Biochemist: This site on a bacterial polymerase nucleotidyl transferase domain-containing protein mixes oily and charged side chains across helices, strands and loops. How does a nanobody cover the oily parts without leaving polar groups stranded from water?

The target is: MNKVYILKFLKDHKKELKENFGLVRIGLFGSYAKDMANDESDIDIYVEFKDKNFKNIAGLWNYLEEQFSKKVDLFYIHKNMRKSLKNNIEKEVIYG

The starting nanobody is: QVQLQESGGGLVQPGGSLRLSCAASGFIFSDEEWSWVRQAPGEGREWVSSISGDGRFKYYADSVKGRFTIARDNVKNTLYLLMDSLKSDDTAVYYCAKLSIDPPTGMTERYWGQGTQVTVSS

In silico complex, binder last:
């Protein structure tokens, strides 16, 4: 599991993800995006949804964890998110 | 530590009714969505219903619309699913589920209960 595999999967399945989960954008950040991941690293995924709801968020989350066979940490823009973290994600993220 | 505990499942005849409850402990986010999900034998998990934090907006899967009613009590931190006109296809383990944001990290958190069995058979 590495950066190249994850980004290729996101790109190759973009239409399916948008149609099935109401996805606007999806991107990779964190240790995998920096090529610093190890076997214990979680995959940090940034997402934007047309409508934020349980069905879309939980559905996508389960799907990605099944496809990658690794824990996924899911992040999206929220009013209570710290601005420094939001800025770092926006700076680091690589979109599929 | 957030914990979710479902109850109220059981065996019921077709056309019957049940009321499921989900008690939450650890913390309360009154402005967050709560959901019911079910899993039939040999099937994946199916979203059933969601309710907005203030309880004003309620959403249902087509398969249960008109038969199930979701409700919440933010004082007791309890979620309900009122199930009427039950069918054999409603047989499943029912889970309450919740998503929240960890404010310091902005990371999404998932919370699931242990589930409660609902069996609809003649």
């Amino acid at each position: 599991m590495n950066k190249v595999y994850i980004l290729k999967f996101l790109k190759d399945h973009k239409k399916e993800l948008k149609e099935n989960f109401g996805l606007v954008r999806i991107g990779l950040f964190g240790s995998y995006a920096k090529d610093m991941a190890n076997d214990e690293s979680d995959i940090d995924i940034y997402v934007e949804f047309k409508d934020k709801n349980f069905k879309n968020i939980a559905g996508l989350w389960n799907y990605l964890e099944e496809q990658f066979s690794k824990k996924v940490d899911l992040f999206y823009i929220h009013k209570n998110m710290r601005k420094s973290l939001k800025n770092n994600i926006e700076k680091e993220v690589i979109y599929g | 530590q957030v914990q979710l505990q479902e109850s109220g499942g059981g065996l019921v005849q077709p056309g019957g009714s049940l009321r499921l409850s989900c008690a939450a402990s650890g913390f309360i986010f009154s402005d967050e969505e709560w959901s019911w999900v079910r899993q039939a034998p040999g099937e994946g998990r199916e979203w059933v219903s969601s309710i907005s934090g203030d309880g004003r907006f309620k959403y249902y899967a087509d398969s249960v619309k008109g038969r199930f009613t979701i409700a919440r009590d933010n004082v007791k931190n309890t979620l309900y699913l009122l199930m009427d006109s039950l069918k054999s296809d409603d047989t499943a383990v029912y889970y309450c589920a919740k998503l929240s944001i960890d404010p310091p990290t902005g990371m999404t958190e998932r919370y699931w209960g242990q589930g409660t069995q609902v069996t609809v058979s003649s």

Structural biologist: Every structure and binding outcome here is computed, not measured. Numbering runs sequentially along each chain and follows no antibody scheme.

Biochemist: The first design is T105I/R110D, in the binder's CDR3 loop. T105 grazes target F75 and L85, while R110 rests on target W61 and forms a salt bridge with E65. Is it an improvement?

Structural biologist: No, a predicted regression, with no reliable pose. Aspartate near target E65 could turn attraction into repulsion, but either replacement may be responsible.

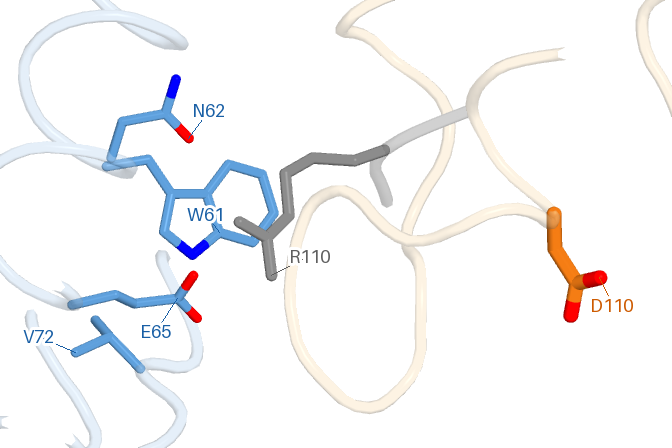
R110D is overlaid on the earlier pose near target W61 and E65, with the old side chain gray, the new one orange and target residues blue. The close-ups each come from a single predicted structure, whose polar contacts are dashed; the text follows the consensus of the predictions, so the two can differ.

Biochemist: In CDR1, E33 lies against target N53 and F54 and hydrogen-bonds to the F54 backbone. Does E33R bind less well than the start?

Structural biologist: Yes, less well in the prediction, and its placement is uncertain. Arginine cannot accept a backbone hydrogen bond as glutamate can, which may be the cause.

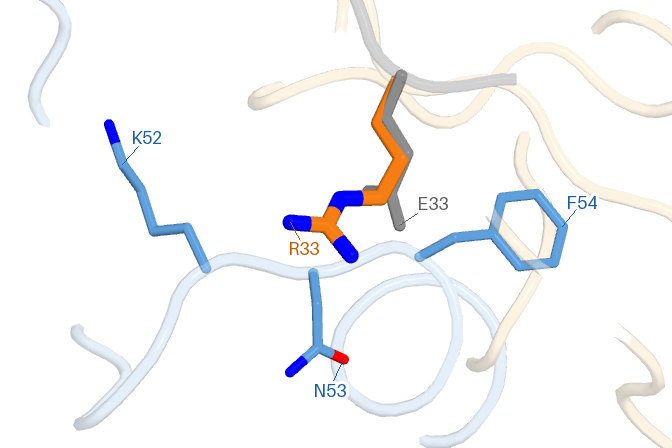
E33R is overlaid on the earlier pose near target K52, N53 and F54.

Biochemist: In CDR3, T108 touches target W61 and L74, hydrogen-bonding to the L74 backbone through both its backbone and its side chain. Does T108Y make the association less stable?

Structural biologist: No, the modelled association becomes far more stable. Tyrosine gives up the side-chain bond but keeps the backbone pairing, and contacts target I57 and Y76 besides W61 and L74. Its ring probably fills a hydrophobic hollow that threonine cannot. This becomes the best design so far.

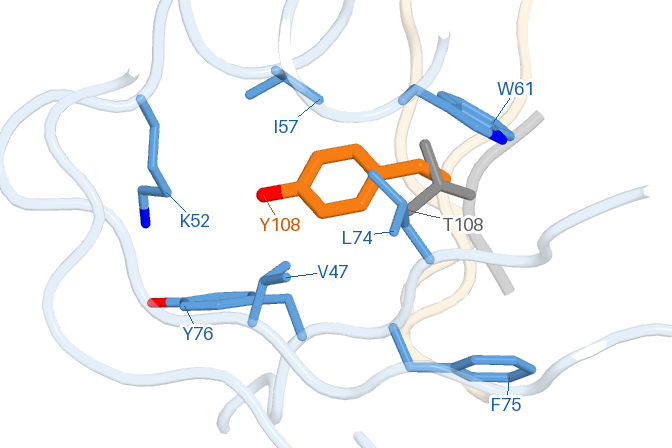
T108Y is shown among target I57, W61, L74 and Y76.

Biochemist: Building on that, CDR3's G106 pairs its backbone with that of target Y76. Does G106H help, hurt or do neither?

Structural biologist: It is predicted to hurt. Histidine keeps the pairing and meets target Y76, M81 and L85, but binder P104 loses its backbone bond to target R82, and binder T105 leaves target L85. Making room for a side chain seems to displace the loop.

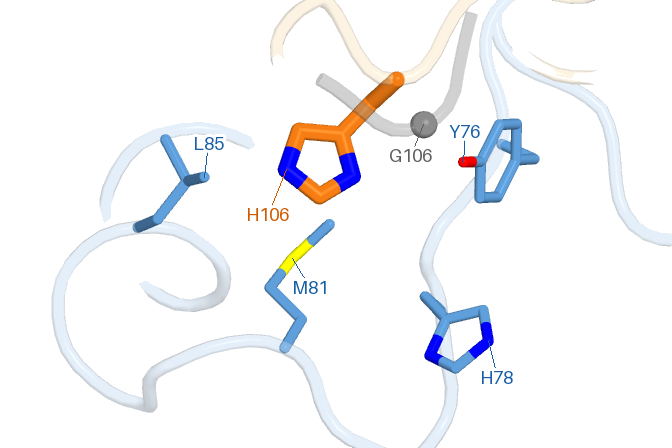
G106H is shown beside target Y76, M81 and L85.

Biochemist: Its neighbor M107 lies against target D73 and F75. With M107K, is binding tightened or loosened?

Structural biologist: Seemingly neither, as modelled. Lysine retains both contacts and forms a salt bridge with target D73, while binder Y108 picks up target F75. However, the lysine also approaches target K71, whose like charge may cancel the gain. Methionine stays.

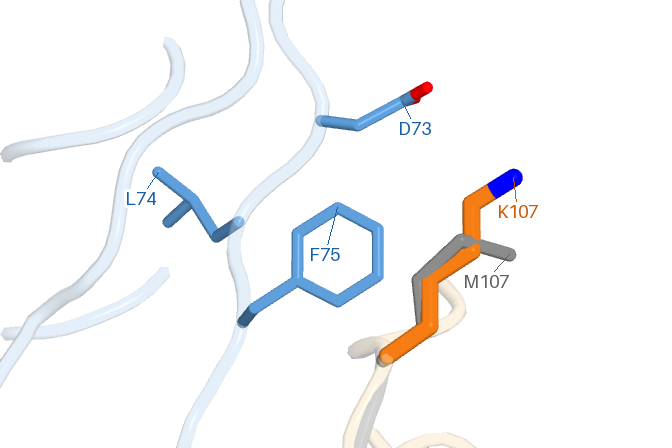
M107K is shown with target D73, L74 and F75.

Biochemist: M107K/Y108F repeats that replacement and removes the hydroxyl from the ring touching target I57, W61, L74 and Y76. Does that improve binding?

Structural biologist: No, predicted binding is neither better nor worse. Lysine meets the same opposing charges. Phenylalanine keeps the ring's contacts and adds target F75, while binder I101 loses target Y76. The hydroxyl looks dispensable, though neither replacement is carried forward.

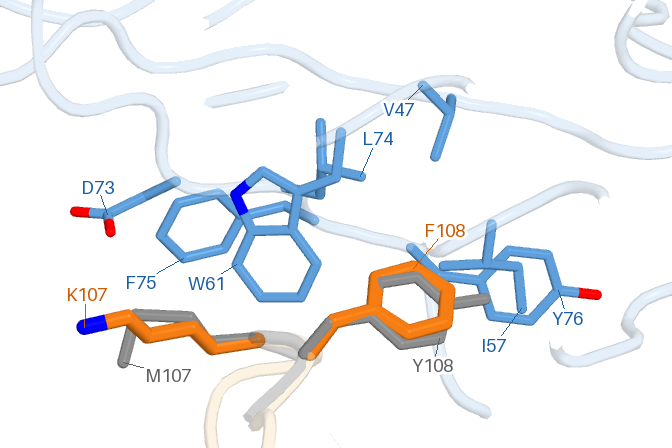
M107K/Y108F is shown with target I57, W61, D73, F75 and Y76.

Biochemist: In CDR2, S50 only brushes target F54. Does S50R bind less well than the best design so far?

Structural biologist: Yes, far less well by prediction. Arginine reaches target N53, and binder P103 gains a backbone bond to target M81, so the contacts don't explain the loss. Perhaps a large side chain is hard to accommodate here.

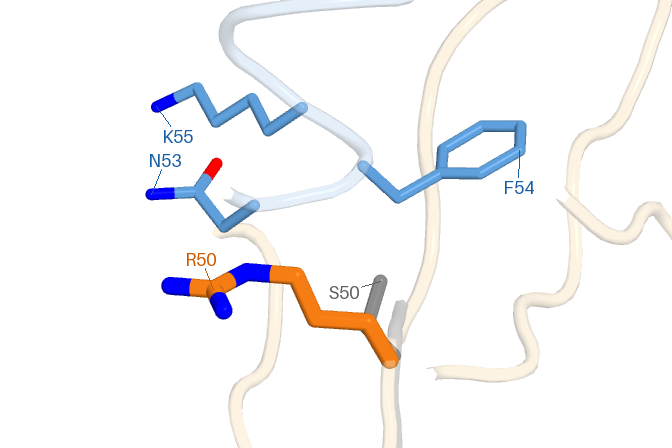
S50R is shown near target N53, F54 and K55.

Biochemist: L99, in CDR3, sits against target F54, I57 and W61. Does L99I destabilize the association?

Structural biologist: No, the computed association becomes more stable. Isoleucine keeps target F54 and I57 and trades W61 for A58, while binder Y108 gains target F75. Branching nearer the backbone may fit this helix face better. L99I joins T108Y in the best design so far.

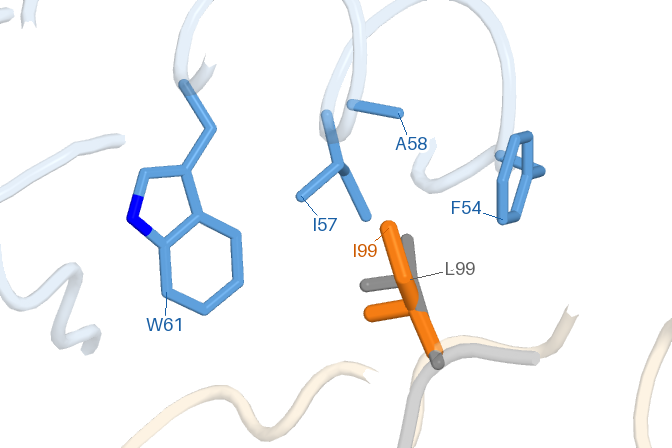
L99I is shown against target F54, I57, A58 and W61.

Biochemist: S35 in CDR1 and A97 in CDR3 both touch target F54. How would you rate S35N/A97V?

Structural biologist: It hurts predicted binding. Both larger residues still touch F54, but binder E33 loses target N53, and binder W47 loses target K55. They may crowd the pocket around the ring, though their effects can't be separated.

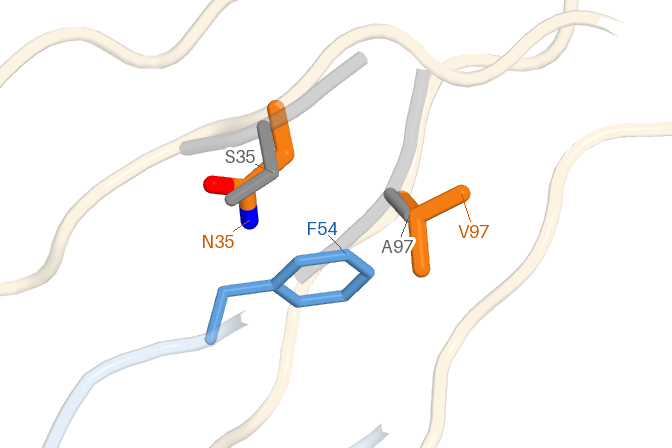
S35N/A97V is shown around target F54.

Biochemist: Binder E33 still contacts target N53 and hydrogen-bonds to the F54 backbone. Does E33Y tighten or loosen binding?

Structural biologist: It loosens it greatly, by the look of the prediction. Tyrosine merely skims target K52 and F54, and the hydrogen bond disappears. Together with the arginine result, this suggests that glutamate's carboxylate anchors this edge of the site.

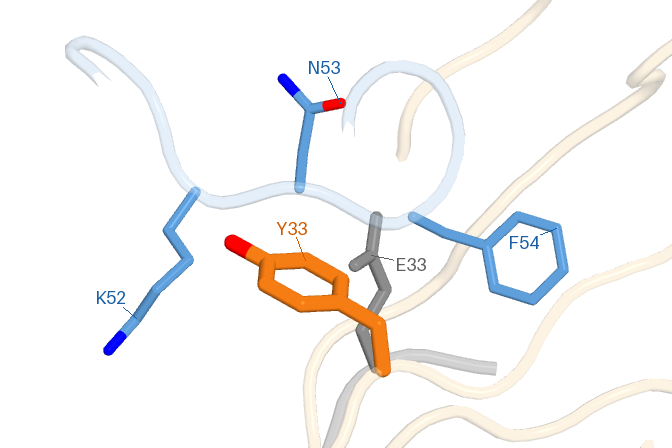
E33Y is shown near target K52, N53 and F54.

Biochemist: R110L replaces the binder arginine that lies on target W61 and pairs with E65. Is that an improvement?

Structural biologist: No, a computed regression. Leucine touches target W61 and F54 but cannot form the salt bridge. The added oily contact apparently fails to repay the lost charge pairing.

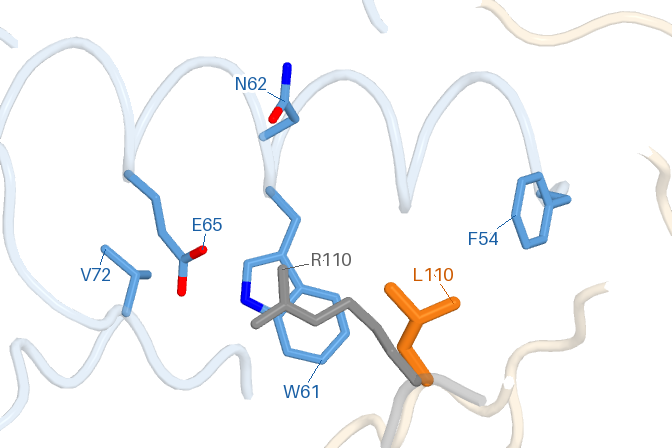
R110L is shown with target F54, W61 and E65.

Biochemist: R110V puts something shorter in place of that same arginine. Does it bind less well than the best design so far?

Structural biologist: Yes, it is expected to bind far less well. Valine touches only target W61. It probably suffers from having neither arginine's charge nor leucine's reach.

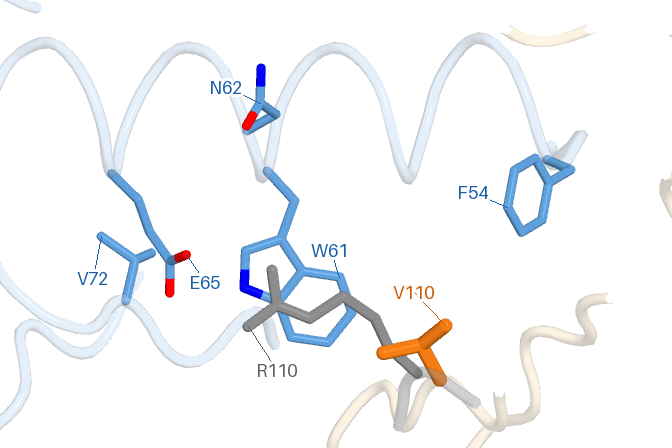
R110V is shown with target F54, W61 and E65.

Biochemist: Binder Y108 now nestles among target V47, I57, W61, L74, F75 and Y76. Does Y108F alone make the association less stable?

Structural biologist: No, predicted stability is about the same. Phenylalanine preserves those contacts and the backbone bond to target L74, and both it and binder I101 reach target K52. The ring, rather than the hydroxyl, appears to do the work. Tyrosine stays.

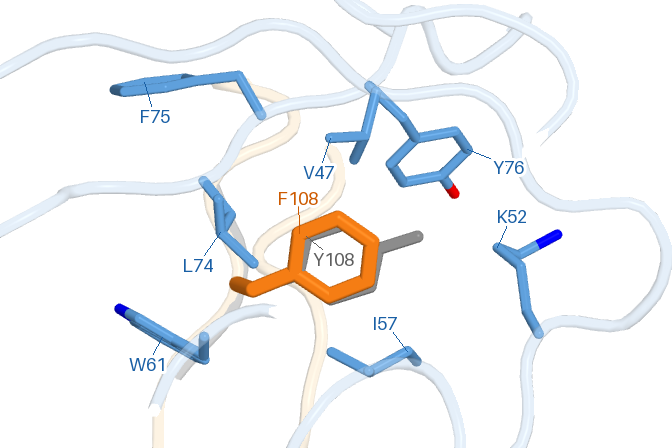
Y108F is shown among target V47, K52, I57, W61 and Y76.

Biochemist: Y108W puts a larger ring into the hollow that tyrosine occupies. Helpful, harmful or neutral?

Structural biologist: Harmful, as modelled. Tryptophan keeps the backbone bond and most contacts, but loses target V47 and touches K52. It may be too broad to sit as deeply.

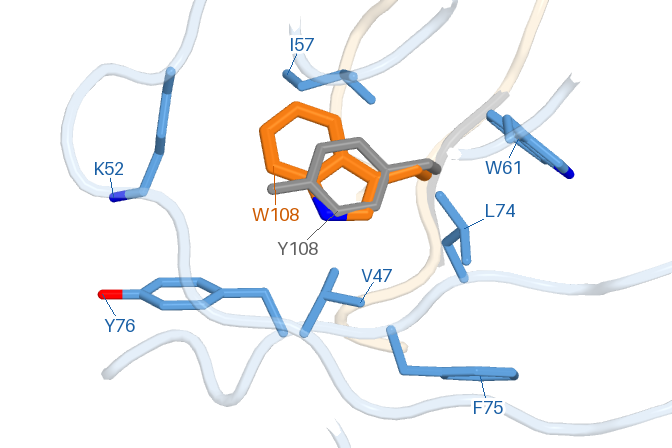
Y108W is shown among target V47, K52, I57, W61 and Y76.

Biochemist: W34 in CDR1 has no consistent target contact, while P104 in CDR3 rests on target R82 and bonds to its backbone. With W34M/P104L, is binding tightened or loosened?

Structural biologist: Tightened, going by the prediction. M34 likewise has no consistent target contact. L104 keeps the backbone bond but no longer rests on target R82, and binder P103 gains a backbone bond to target M81. Removing proline might let the loop settle, or methionine might adjust the nanobody's core, so neither gets sole credit. Both enter the best design so far.

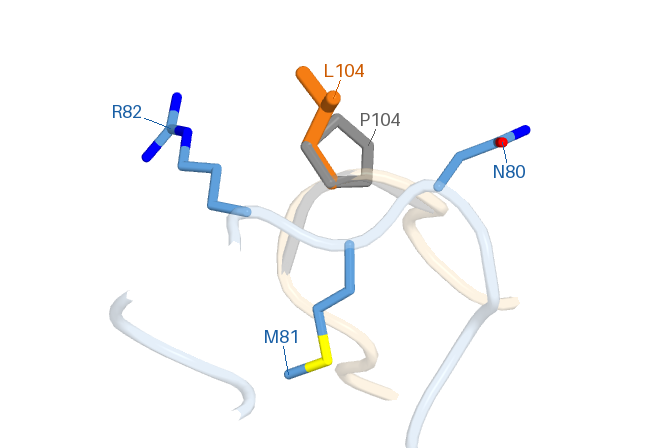
P104L is shown beside target N80, M81 and R82.

Biochemist: On that background, Y108M swaps the ring spanning the target's hollow, from V47 to Y76, for a flexible chain. Does binding improve?

Structural biologist: No, it is predicted to regress. Methionine holds the backbone bond and target I57, W61, L74 and Y76, but misses V47 and F75. It probably fills the space less completely than a flat ring.

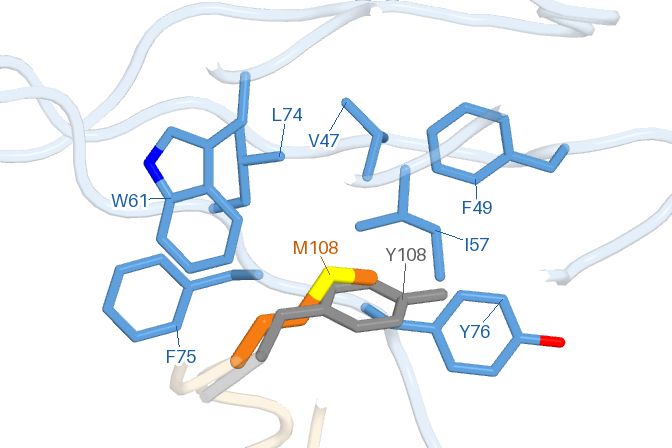
Y108M is shown among target V47, I57, W61, F75 and Y76.

Biochemist: Y108V puts a small branched residue in the same tyrosine's place. Does it bind less well?

Structural biologist: Yes, far less well in the model. Valine keeps the backbone bond but touches only target W61, L74 and F75. Binder R110 gains a hydrogen bond to target N62, yet binder P103, L104 and T105 lose their respective contacts with target H78, R82 and L85. Underfilling the hollow seems to unsettle the neighboring loop.

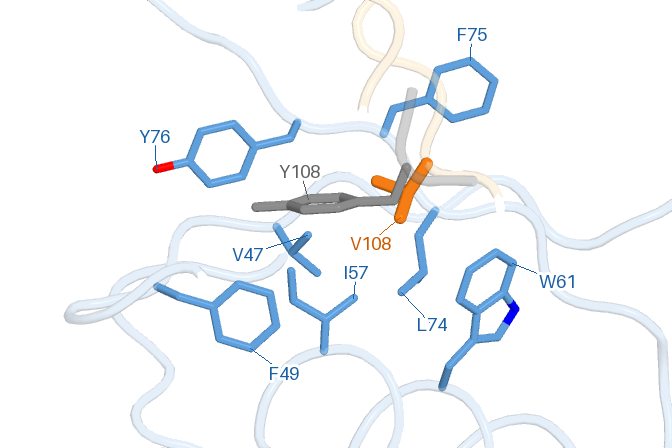
Y108V is shown among target V47, I57, W61, L74 and F75.

Biochemist: S50F places a ring where the binder's serine just brushes target F54. Does the association become less stable?

Structural biologist: Yes, far less stable, as computed. Phenylalanine contacts target N53, F54 and K55, while binder P103 loses target H78. Since arginine also fares badly here, bulk is a likelier cause than charge. More contact need not mean a better fit.

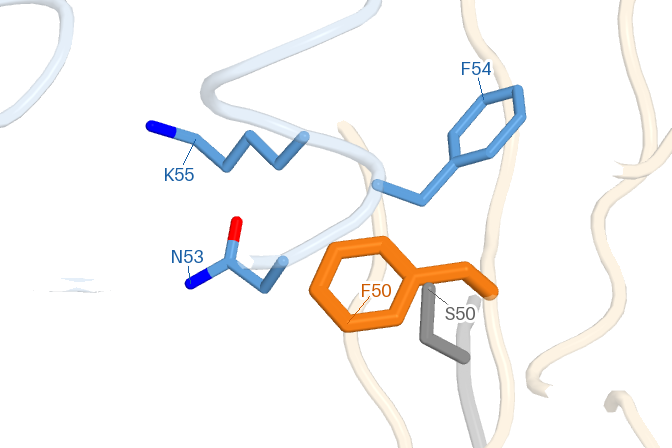
S50F is shown near target N53, F54 and K55.

Biochemist: Which design is best overall?

Structural biologist: The one carrying W34M/L99I/P104L/T108Y. It is predicted to bind far better than the start, with a confidently modelled interface.

Its sequence is: QVQLQESGGGLVQPGGSLRLSCAASGFIFSDEEMSWVRQAPGEGREWVSSISGDGRFKYYADSVKGRFTIARDNVKNTLYLLMDSLKSDDTAVYYCAKISIDPLTGMYERYWGQGTQVTVSS

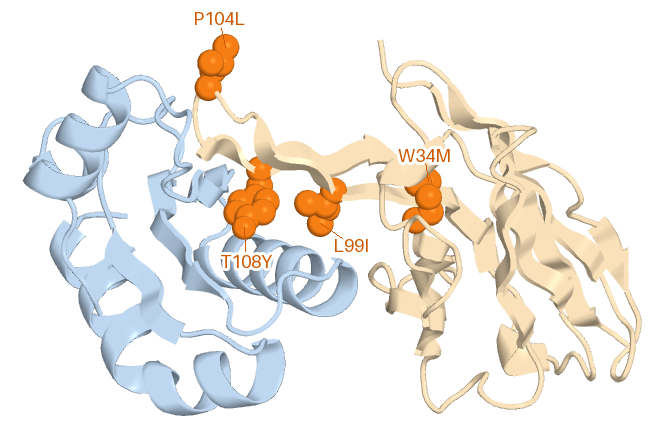
The final complex shows the target in pale blue and the binder in pale orange, with side chains that differ from the start as orange spheres.

Biochemist: So what does this target want from a binder?

Structural biologist: The predictions favor two well-fitted hydrophobic patches. In one, tyrosine or phenylalanine at binder position 108 fills the hollow lined by target V47, I57, W61, L74, F75 and Y76. In the other, target F54 sits among binder S35, V37, W47, A97 and position 99, where isoleucine is preferred to leucine.

Around these, they favor glutamate at binder 33 for the target F54 backbone, and arginine at binder 110 for target W61 and E65. Binder P103, L104, G106 and Y108 bond backbone to backbone with target M81, R82, Y76 and L74, respectively. Binder M34 and L104 are favored as a pair, and position 107 accepts methionine or lysine.

On the binder, the predictions argue against bulk at 50, enlarging 35 and 97 together, histidine at 106, giving up E33 or R110, and a small, flexible or oversized side chain at 108.